# Mutational analysis of a minibinder against a BCCT-family choline transporter

The target was the high-affinity choline transport protein of Enterobacteriaceae, a member of the BCCT family; the sequence used may represent a single domain. The site comprised a face of β-strands, bearing both hydrophobic and charged side chains, and the adjoining loops.

Target sequence: MYKSLKVEDYRRESANRDTAPRPLGLQDRLSWKKRLSRLMNYPGTRYTKQMMETVCYPAMEEVAQELRLRGAYVELKSLPPEEGQQLGHLDLLVHMGEEQNFVYQIWPQQYSVPGFTYRARSGKSTYYRLETFLLEGSQGNDLMDYSKEQVITDILDQYERHLNFIHLHREAPGHSVMFPDA

The starting design was a 68-residue minibinder whose first helix lay along the target loops and whose second helix crossed the strands.

Starting binder sequence: MSKSKLKKQVKRYIDILEKQPDSPPMKYIFIFLFKISKKSAKEAYKVAKARGNKKLMKWAKEAYKEAQ

In silico complex, binder last:
């Protein structure tokens, strides 16, 4: 889980002021409590759907719009639930011509609430994680309770890694890729 | 794209995707990648068949139906 606040920004601001350090605000003291709350939260279908509609999809839309303005061919889809499922998923595809396309999926995955936590809640036996999937599979993260900016950051981090991979393959044209064909 | 470049690109995608679980997220990624053209979906089928991978053969047929 990545937080967007940079320590350098805080330190630079402190160095540019008088010698008295600024008191930390309420937001700083609450950030670890919010993190802990996320780890102990077991969101249901309605909450997860709201996250997808009001945070995840708008974040993907902003990234798609900016890429399209810069000439990229981008598909963004919100897919309906499959039969027997309550939630759909979100797909972002950036076409890269002859290069490997970039794919970013947000897919709600359903899990059983661990038995050791049942005493804190009654009536819930399952919950959702908002997991991301790339060509290489699940990324093992959970976007639940991310801000729109945090989701944008995750998309761009993955896209940057993808672009770096493409550039490395372009610079070694006479040899097989790092992993030979199996 | 040349036929040789297409074959290399498809083989590279299949090398990665055959290692992934048979799951809806991975199926949808496969479909998005190979629905770009009927040529790419057809080549994906050929590679999957040569490797005996029934899962990917089925997914390639679905991508072919959605392809331009």
């Amino acid at each position: 889980m990545y937080k967007s606040l940079k320590v350098e920004d805080y330190r630079r601001e402190s160095a540019n002021r008088d010698t008295a350090p600024r008191p930390l605000g309420l937001q700083d003291r609450l950030s670890w409590k919010k993190r802990l709350s996320r780890l102990m939260n077991y969101p249901g279908t309605r909450y997860t759907k709201q996250m997808m509609e009001t945070v995840c999809y708008p974040a993907m839309e902003e990234v798609a719009q900016e890429l399209r303005l810069r000439g990229a061919y981008v598909e963004l889809k919100s897919l309906p639930p499959e039969e027997g499922q309550q939630l759909g998923h979100l797909d972002l595809l950036v076409h890269m011509g002859e290069e490997q396309n970039f794919v970013y999926q947000i897919w709600p995955q359903q899990y059983s609430v661990p038995g050791f936590t049942y005493r804190a809640r009654s009536g819930k036996s399952t919950y959702y994680r908002l997991e991301t999937f790339l060509l290489e599979g699940s990324q093992g993260n959970d976007l639940m309770d991310y801000s729109k900016e945090q989701v944008i950051t995750d998309i761009l981090d993955q896209y940057e890694r993808h672009l770096n991979f493409i550039h490395l393959h372009r610079e070694a044209p006479g040899h097989s890729v790092m992993f030979p064909d199996a | 794209m040349s036929k040789s470049k297409l074959k290399k690109q498809v083989k590279r995608y299949i090398d990665i995707l055959e290692k992934q679980p048979d799951s809806p997220p991975m199926k949808y990624i496969f479909i998005f990648l190979f629905k770009i053209s009927k040529k790419s979906a057809k080549e994906a089928y050929k590679v999957a068949k040569a490797r005996g991978n029934k899962k990917l053969m089925k997914w390639a047929k679905e991508a072919y139906k959605e392809a331009q």

All structures and binding outcomes described here were computed, not measured. Each mutant was made from, and compared with, the best design at that point, termed the incumbent.

## The binder surface around target Leu135

The L17V mutation shortened Leu17, a helix 1 residue of the binder that rested against target Leu135. The modeled complex suggested that it loosened binding relative to the starting design, which remained the incumbent. Val17 only grazed Leu135, and binder Met26 and Ile29 lost their contacts with target Gly137 and Leu134, respectively. Valine branches at the β-carbon and suits a helix less well than leucine, which may have mattered alongside its shorter reach.

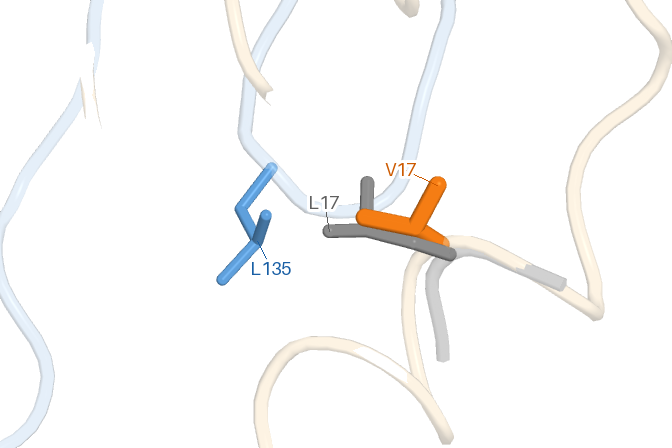
L17V beside target Leu135, with the old side chain in gray, the new one in orange and the target in blue. The close-ups each come from a single predicted structure, whose polar contacts are dashed; the text goes by what most predictions agree on, which may be fewer bonds.

In helix 2, M26S replaced a methionine that lay against target Gly137 with a small polar residue. The mutant was predicted to bind about as well as the incumbent and was not retained. The binder shifted, leaving Ser26 at the fringe of target His89 and Asp91. New contacts, including binder Pro24 with target Phe133 and binder Phe32 with target Val94 and His95, may have offset those lost in the move.

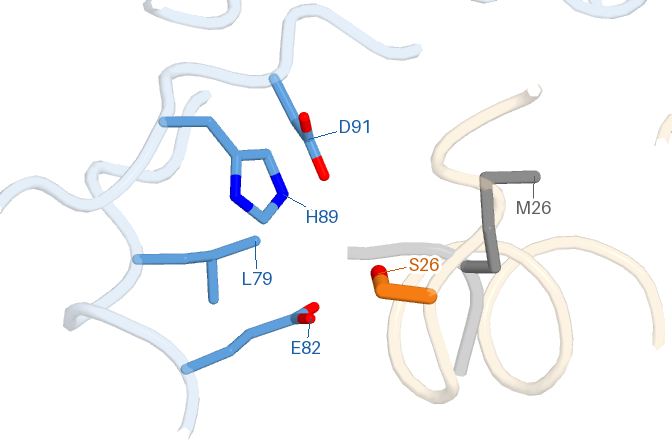
M26S with target Leu79, Glu82, His89 and Asp91, the old binder superimposed on the new pose.

The I16V mutation trimmed a helix 1 side chain that contacted target Leu135 and Glu136. On this prediction, binding would be essentially no different, and the incumbent stood. Val16 kept the same partners, and binder Arg12 gained a hydrogen bond to the backbone of target Glu98. The extra carbon of isoleucine therefore appeared dispensable.

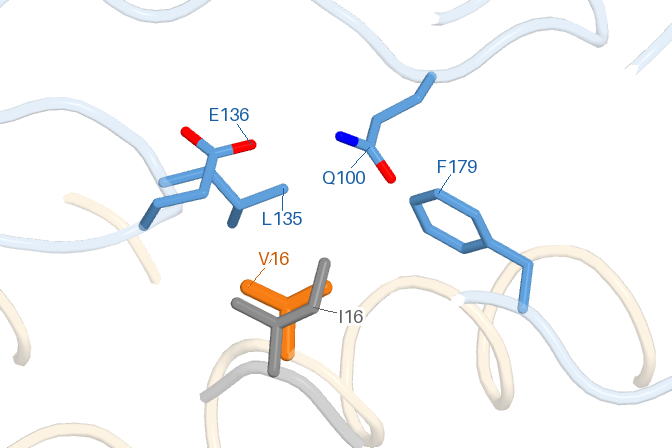
I16V with target Gln100, Leu135, Glu136 and Phe179.

## The strand face and the periphery of helix 1

Binder Phe32, in helix 2, lay across target Lys77, Asp91 and Leu93, and F32H exchanged its ring for a smaller, polar one. The mutation was computed to be roughly binding-neutral and was not carried forward. His32 stayed against Leu93 and formed a hydrogen bond to Asp91, which plausibly compensated for the lost packing against Lys77.

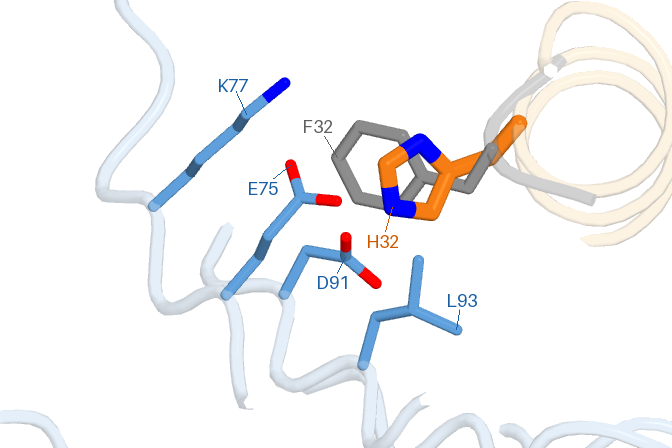
F32H with target Glu75, Lys77, Asp91 and Leu93.

The K11Y mutation placed an aromatic ring at a helix 1 position where lysine had made no persistent contact with the target. In the modeled complex this was an approximately affinity-neutral change, and Lys11 was kept. Tyr11 likewise found no lasting partner, as expected for a position outside the interface.

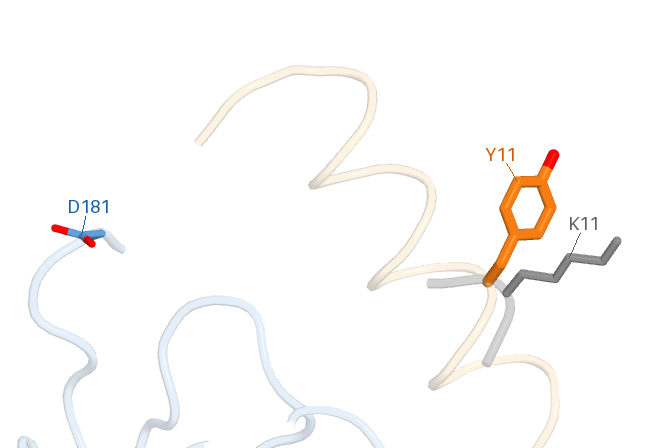
K11Y with target Asp181.

In helix 2, L33S substituted serine for the leucine that covered target Val103. The calculation suggested looser binding than for the incumbent, and the mutant was set aside. It could not be placed reliably on the target, so its contacts were uncertain. Serine was probably too short to shield the hydrophobic surface in this region, and it also favors helices less than leucine does.

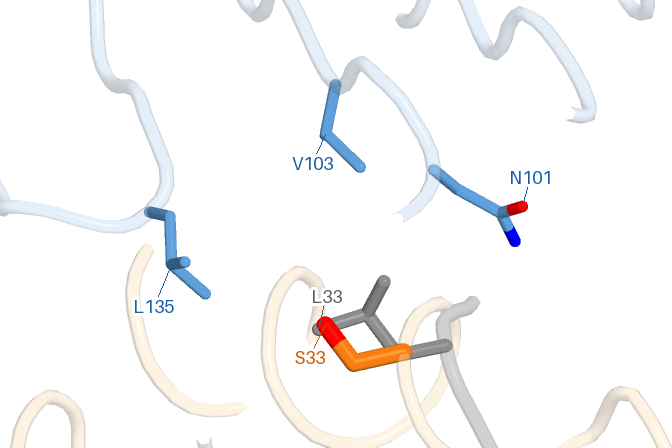
L33S with target Asn101, Val103 and Leu135.

## The junction of the strands and the Leu135 loop

The I29A mutation removed most of a helix 2 side chain that sat among target Val103, Gln105, Phe133, Leu134 and Leu135. The mutant was predicted to bind better and became the incumbent. Ala29 only brushed Val103, Gln105 and Leu135, but binder Met26 and Leu33 now closed onto Leu135, while binder Leu17 drew away from it. Isoleucine may have acted as a spacer that held its neighbors off the target, in which case its extensive contacts had reflected crowding more than a good fit.

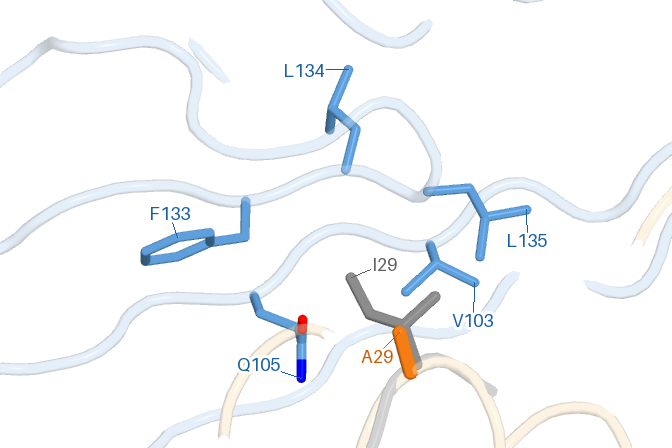
I29A with target Val103, Gln105, Phe133, Leu134 and Leu135.

On the I29A background, M26R introduced arginine where binder Met26 contacted target Leu135 and Gly137. On this prediction, binding would be much weaker, and methionine was retained. No dependable bound arrangement emerged. Because serine had been tolerated here, albeit before I29A, the likelier cause was the difficulty of fitting a long, charged side chain against the loop, more than the loss of methionine itself.

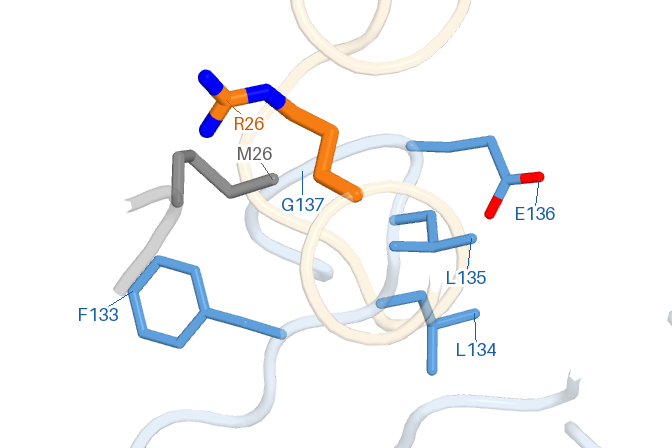
M26R superimposed on the earlier design's pose, with target Phe133, Leu134, Leu135, Glu136 and Gly137.

The L17I mutation altered the branching of binder Leu17, by then only in marginal contact with target Leu135. It was a large predicted loss for binding and was discarded. The position of the mutant on the target was uncertain, and so slight an original contact did not explain the result. Both valine and isoleucine are β-branched, which suggested that Leu17 mattered for the binder's own helix geometry or packing.

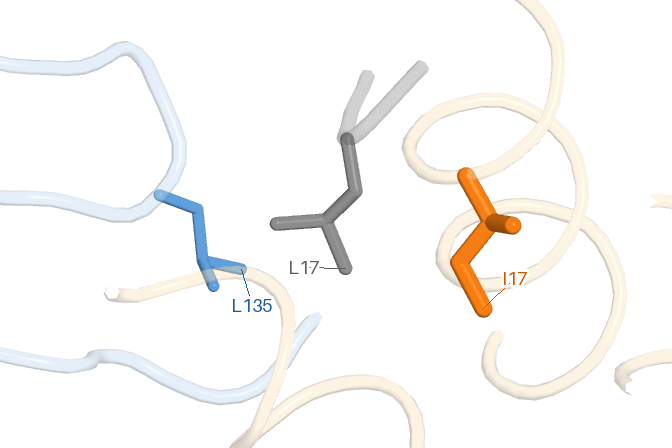
L17I superimposed on the earlier design's pose, with target Leu135.

## The strand surface at target Asp91 and Leu93

In the incumbent, binder Phe32 spanned target Glu75, Lys77, Asp91 and Leu93, and F32A reduced it to a methyl group. This was computed to be a strongly affinity-reducing change, and it was not adopted. The binder no longer had a well-defined placement. Given that histidine had been accepted, the position seemed to need enough bulk to reach the strands.

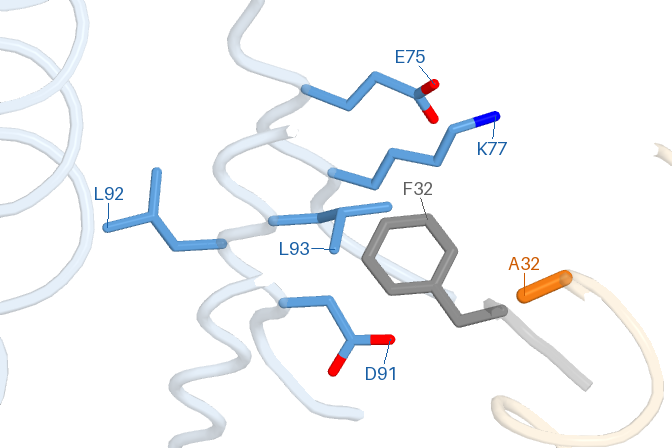
F32A superimposed on the earlier design's pose, with target Glu75, Lys77, Asp91, Leu92 and Leu93.

The F32L mutation replaced the same ring, over the same target residues, with a medium-sized aliphatic side chain. The modeled complex suggested tighter binding, and the design carrying I29A and F32L became the incumbent. Leu32 contacted only Asp91 and Leu93, and a hydrogen bond from the backbone of binder Pro25 to target Gln105 was lost, so the contacts alone did not account for the gain. Leucine may have supplied sufficient reach while fitting the helix and the strand surface more easily.

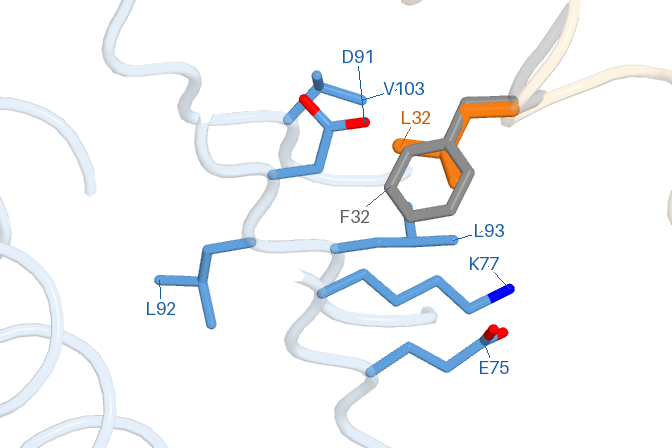
F32L with target Glu75, Lys77, Asp91, Leu92, Leu93 and Val103.

## The target Glu98 loop and the Trp107 patch

Near the start of helix 1, K5A removed a lysine that lay against target Glu98 and formed a salt bridge with it. The mutant was predicted to bind about as well, and the incumbent was unchanged. Ala5 scarcely reached Glu98. Salt bridges at the rim of an interface often contribute little because water competes for both charges, and that may have applied here.

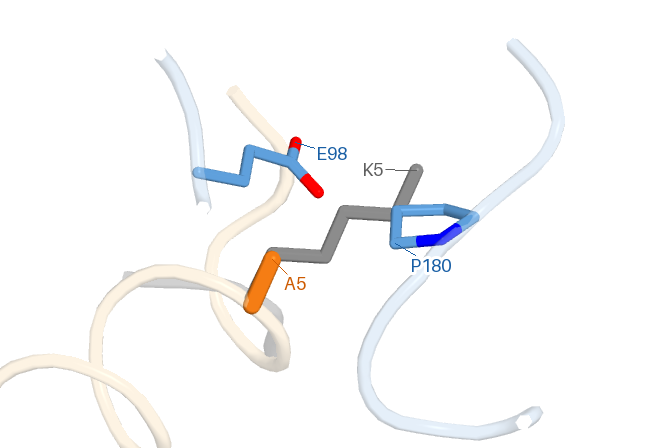
K5A with target Glu98 and Pro180.

Early in helix 2, P25Y put tyrosine in place of a proline nestled against target Trp107 and Phe133. On this prediction, binding would be far weaker, and Pro25 was kept. No trustworthy complex was obtained. The compact proline ring stacks well on aromatic side chains and suits the first turn of a helix, whereas tyrosine probably demanded more room than the patch offered.

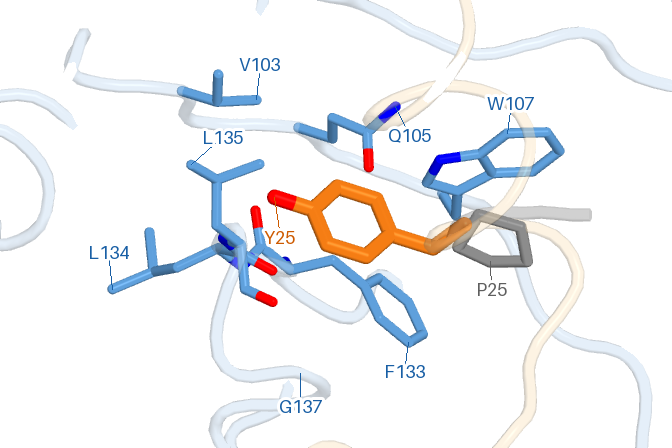
P25Y superimposed on the earlier design's pose, with target residues including Gln105, Trp107 and Phe133.

Binder Tyr28, in helix 2, was hydrogen-bonded to target Glu82 and also contacted His89 and Trp107; Y28R changed it to arginine. The mutation was a predicted gain for binding and joined I29A and F32L in the incumbent. Arg28 gave up Glu82 but lay along target His89, Gln105 and Trp107 and formed a salt bridge with Asp91. Binder Lys35 paired with target Glu75, and the Pro25 backbone regained its hydrogen bond to Gln105, although binder Leu32 lost contact with target Leu93. Arginine probably suited this surface because it could pack beside the aromatic rings, as tyrosine had, while also complementing a negative charge.

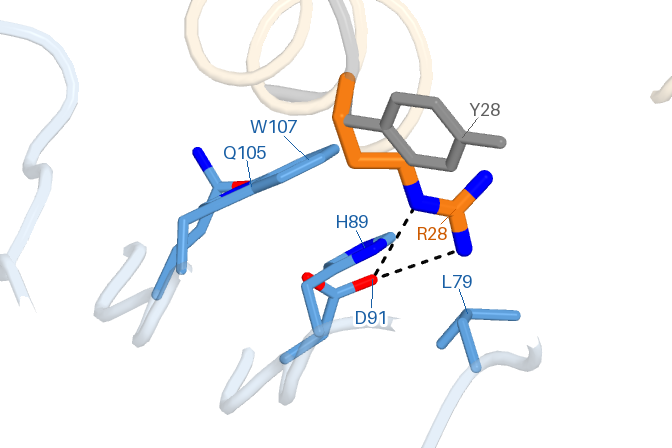
Y28R with target Leu79, His89, Asp91, Gln105 and Trp107, the old binder superimposed on the new pose.

## The loop at target Gln100 and Asn101

The Y13N mutation shortened a helix 1 tyrosine that rested on target Gln100 and Leu135 and was hydrogen-bonded to the backbone of Asn101. In the modeled complex this was an affinity-reducing change, and it was not kept. Asn13 formed a hydrogen bond to Gln100 but reached neither Asn101 nor Leu135. Binder Leu17 returned to Leu135, while binder Ile36 left target His95. The length and ring of tyrosine appeared to let it bridge the target loops in a way that asparagine could not.

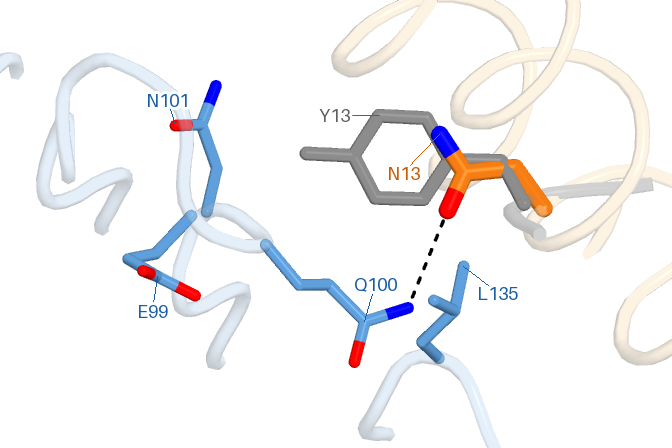
Y13N with target Glu99, Gln100, Asn101 and Leu135.

The L33K mutation introduced a charge where binder Leu33 contacted target Asn101, Val103 and Leu135. The modeled complex suggested little change in binding, and leucine was retained. Lys33 lay against Leu135 and formed a hydrogen bond to target Gln100 as the binder shifted. Binder Tyr13 moved its hydrogen bond to the Leu135 backbone, and binder Lys5 lost its salt bridge with target Glu98. Unlike serine, lysine has a long aliphatic stem, which may have stood in for part of the leucine.

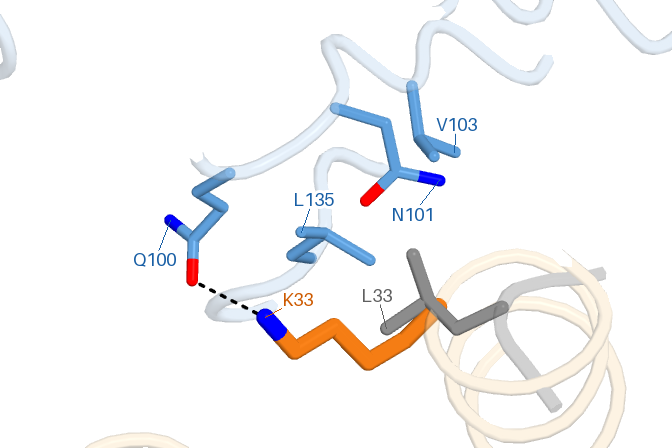
L33K with target Gln100, Asn101, Val103 and Leu135.

## The interface as a whole

The best design carried I29A, F32L and Y28R, all in helix 2. It was predicted to bind far better than the starting design, and its interface was modeled with confidence.

Final binder sequence: MSKSKLKKQVKRYIDILEKQPDSPPMKRAFILLFKISKKSAKEAYKVAKARGNKKLMKWAKEAYKEAQ

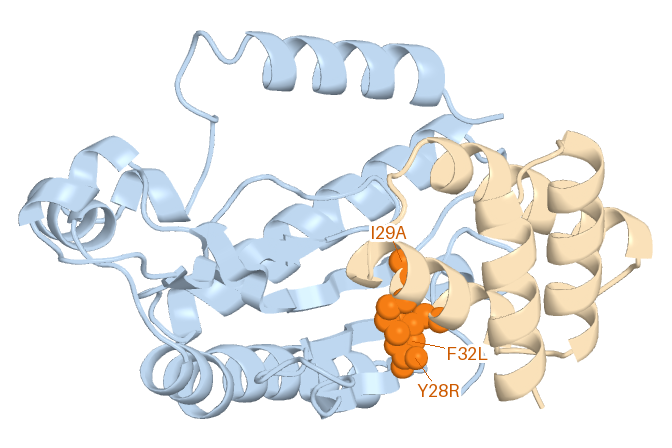
The final complex, with the target in pale blue, the binder in pale orange and the side chains of Y28R, I29A and F32L as orange spheres.

The predictions favored a second helix whose side chains matched the space available at each position. Binder Pro25 fitted against target Trp107 and Phe133, and a small residue at position 29 appeared to let Met26 and Leu33 reach target Leu135. Arginine at 28 complemented target Asp91, position 32 did best with a medium-sized hydrophobic side chain, and position 33 seemed to require aliphatic length. On helix 1, the predictions favored tyrosine at 13 to span the target loops and leucine at 17, whereas positions 5, 11 and 16 tolerated the mutations tried.

They disfavored β-branched residues at binder position 17, a large aromatic ring at 25, arginine at 26, and short side chains at 13, 32 and 33.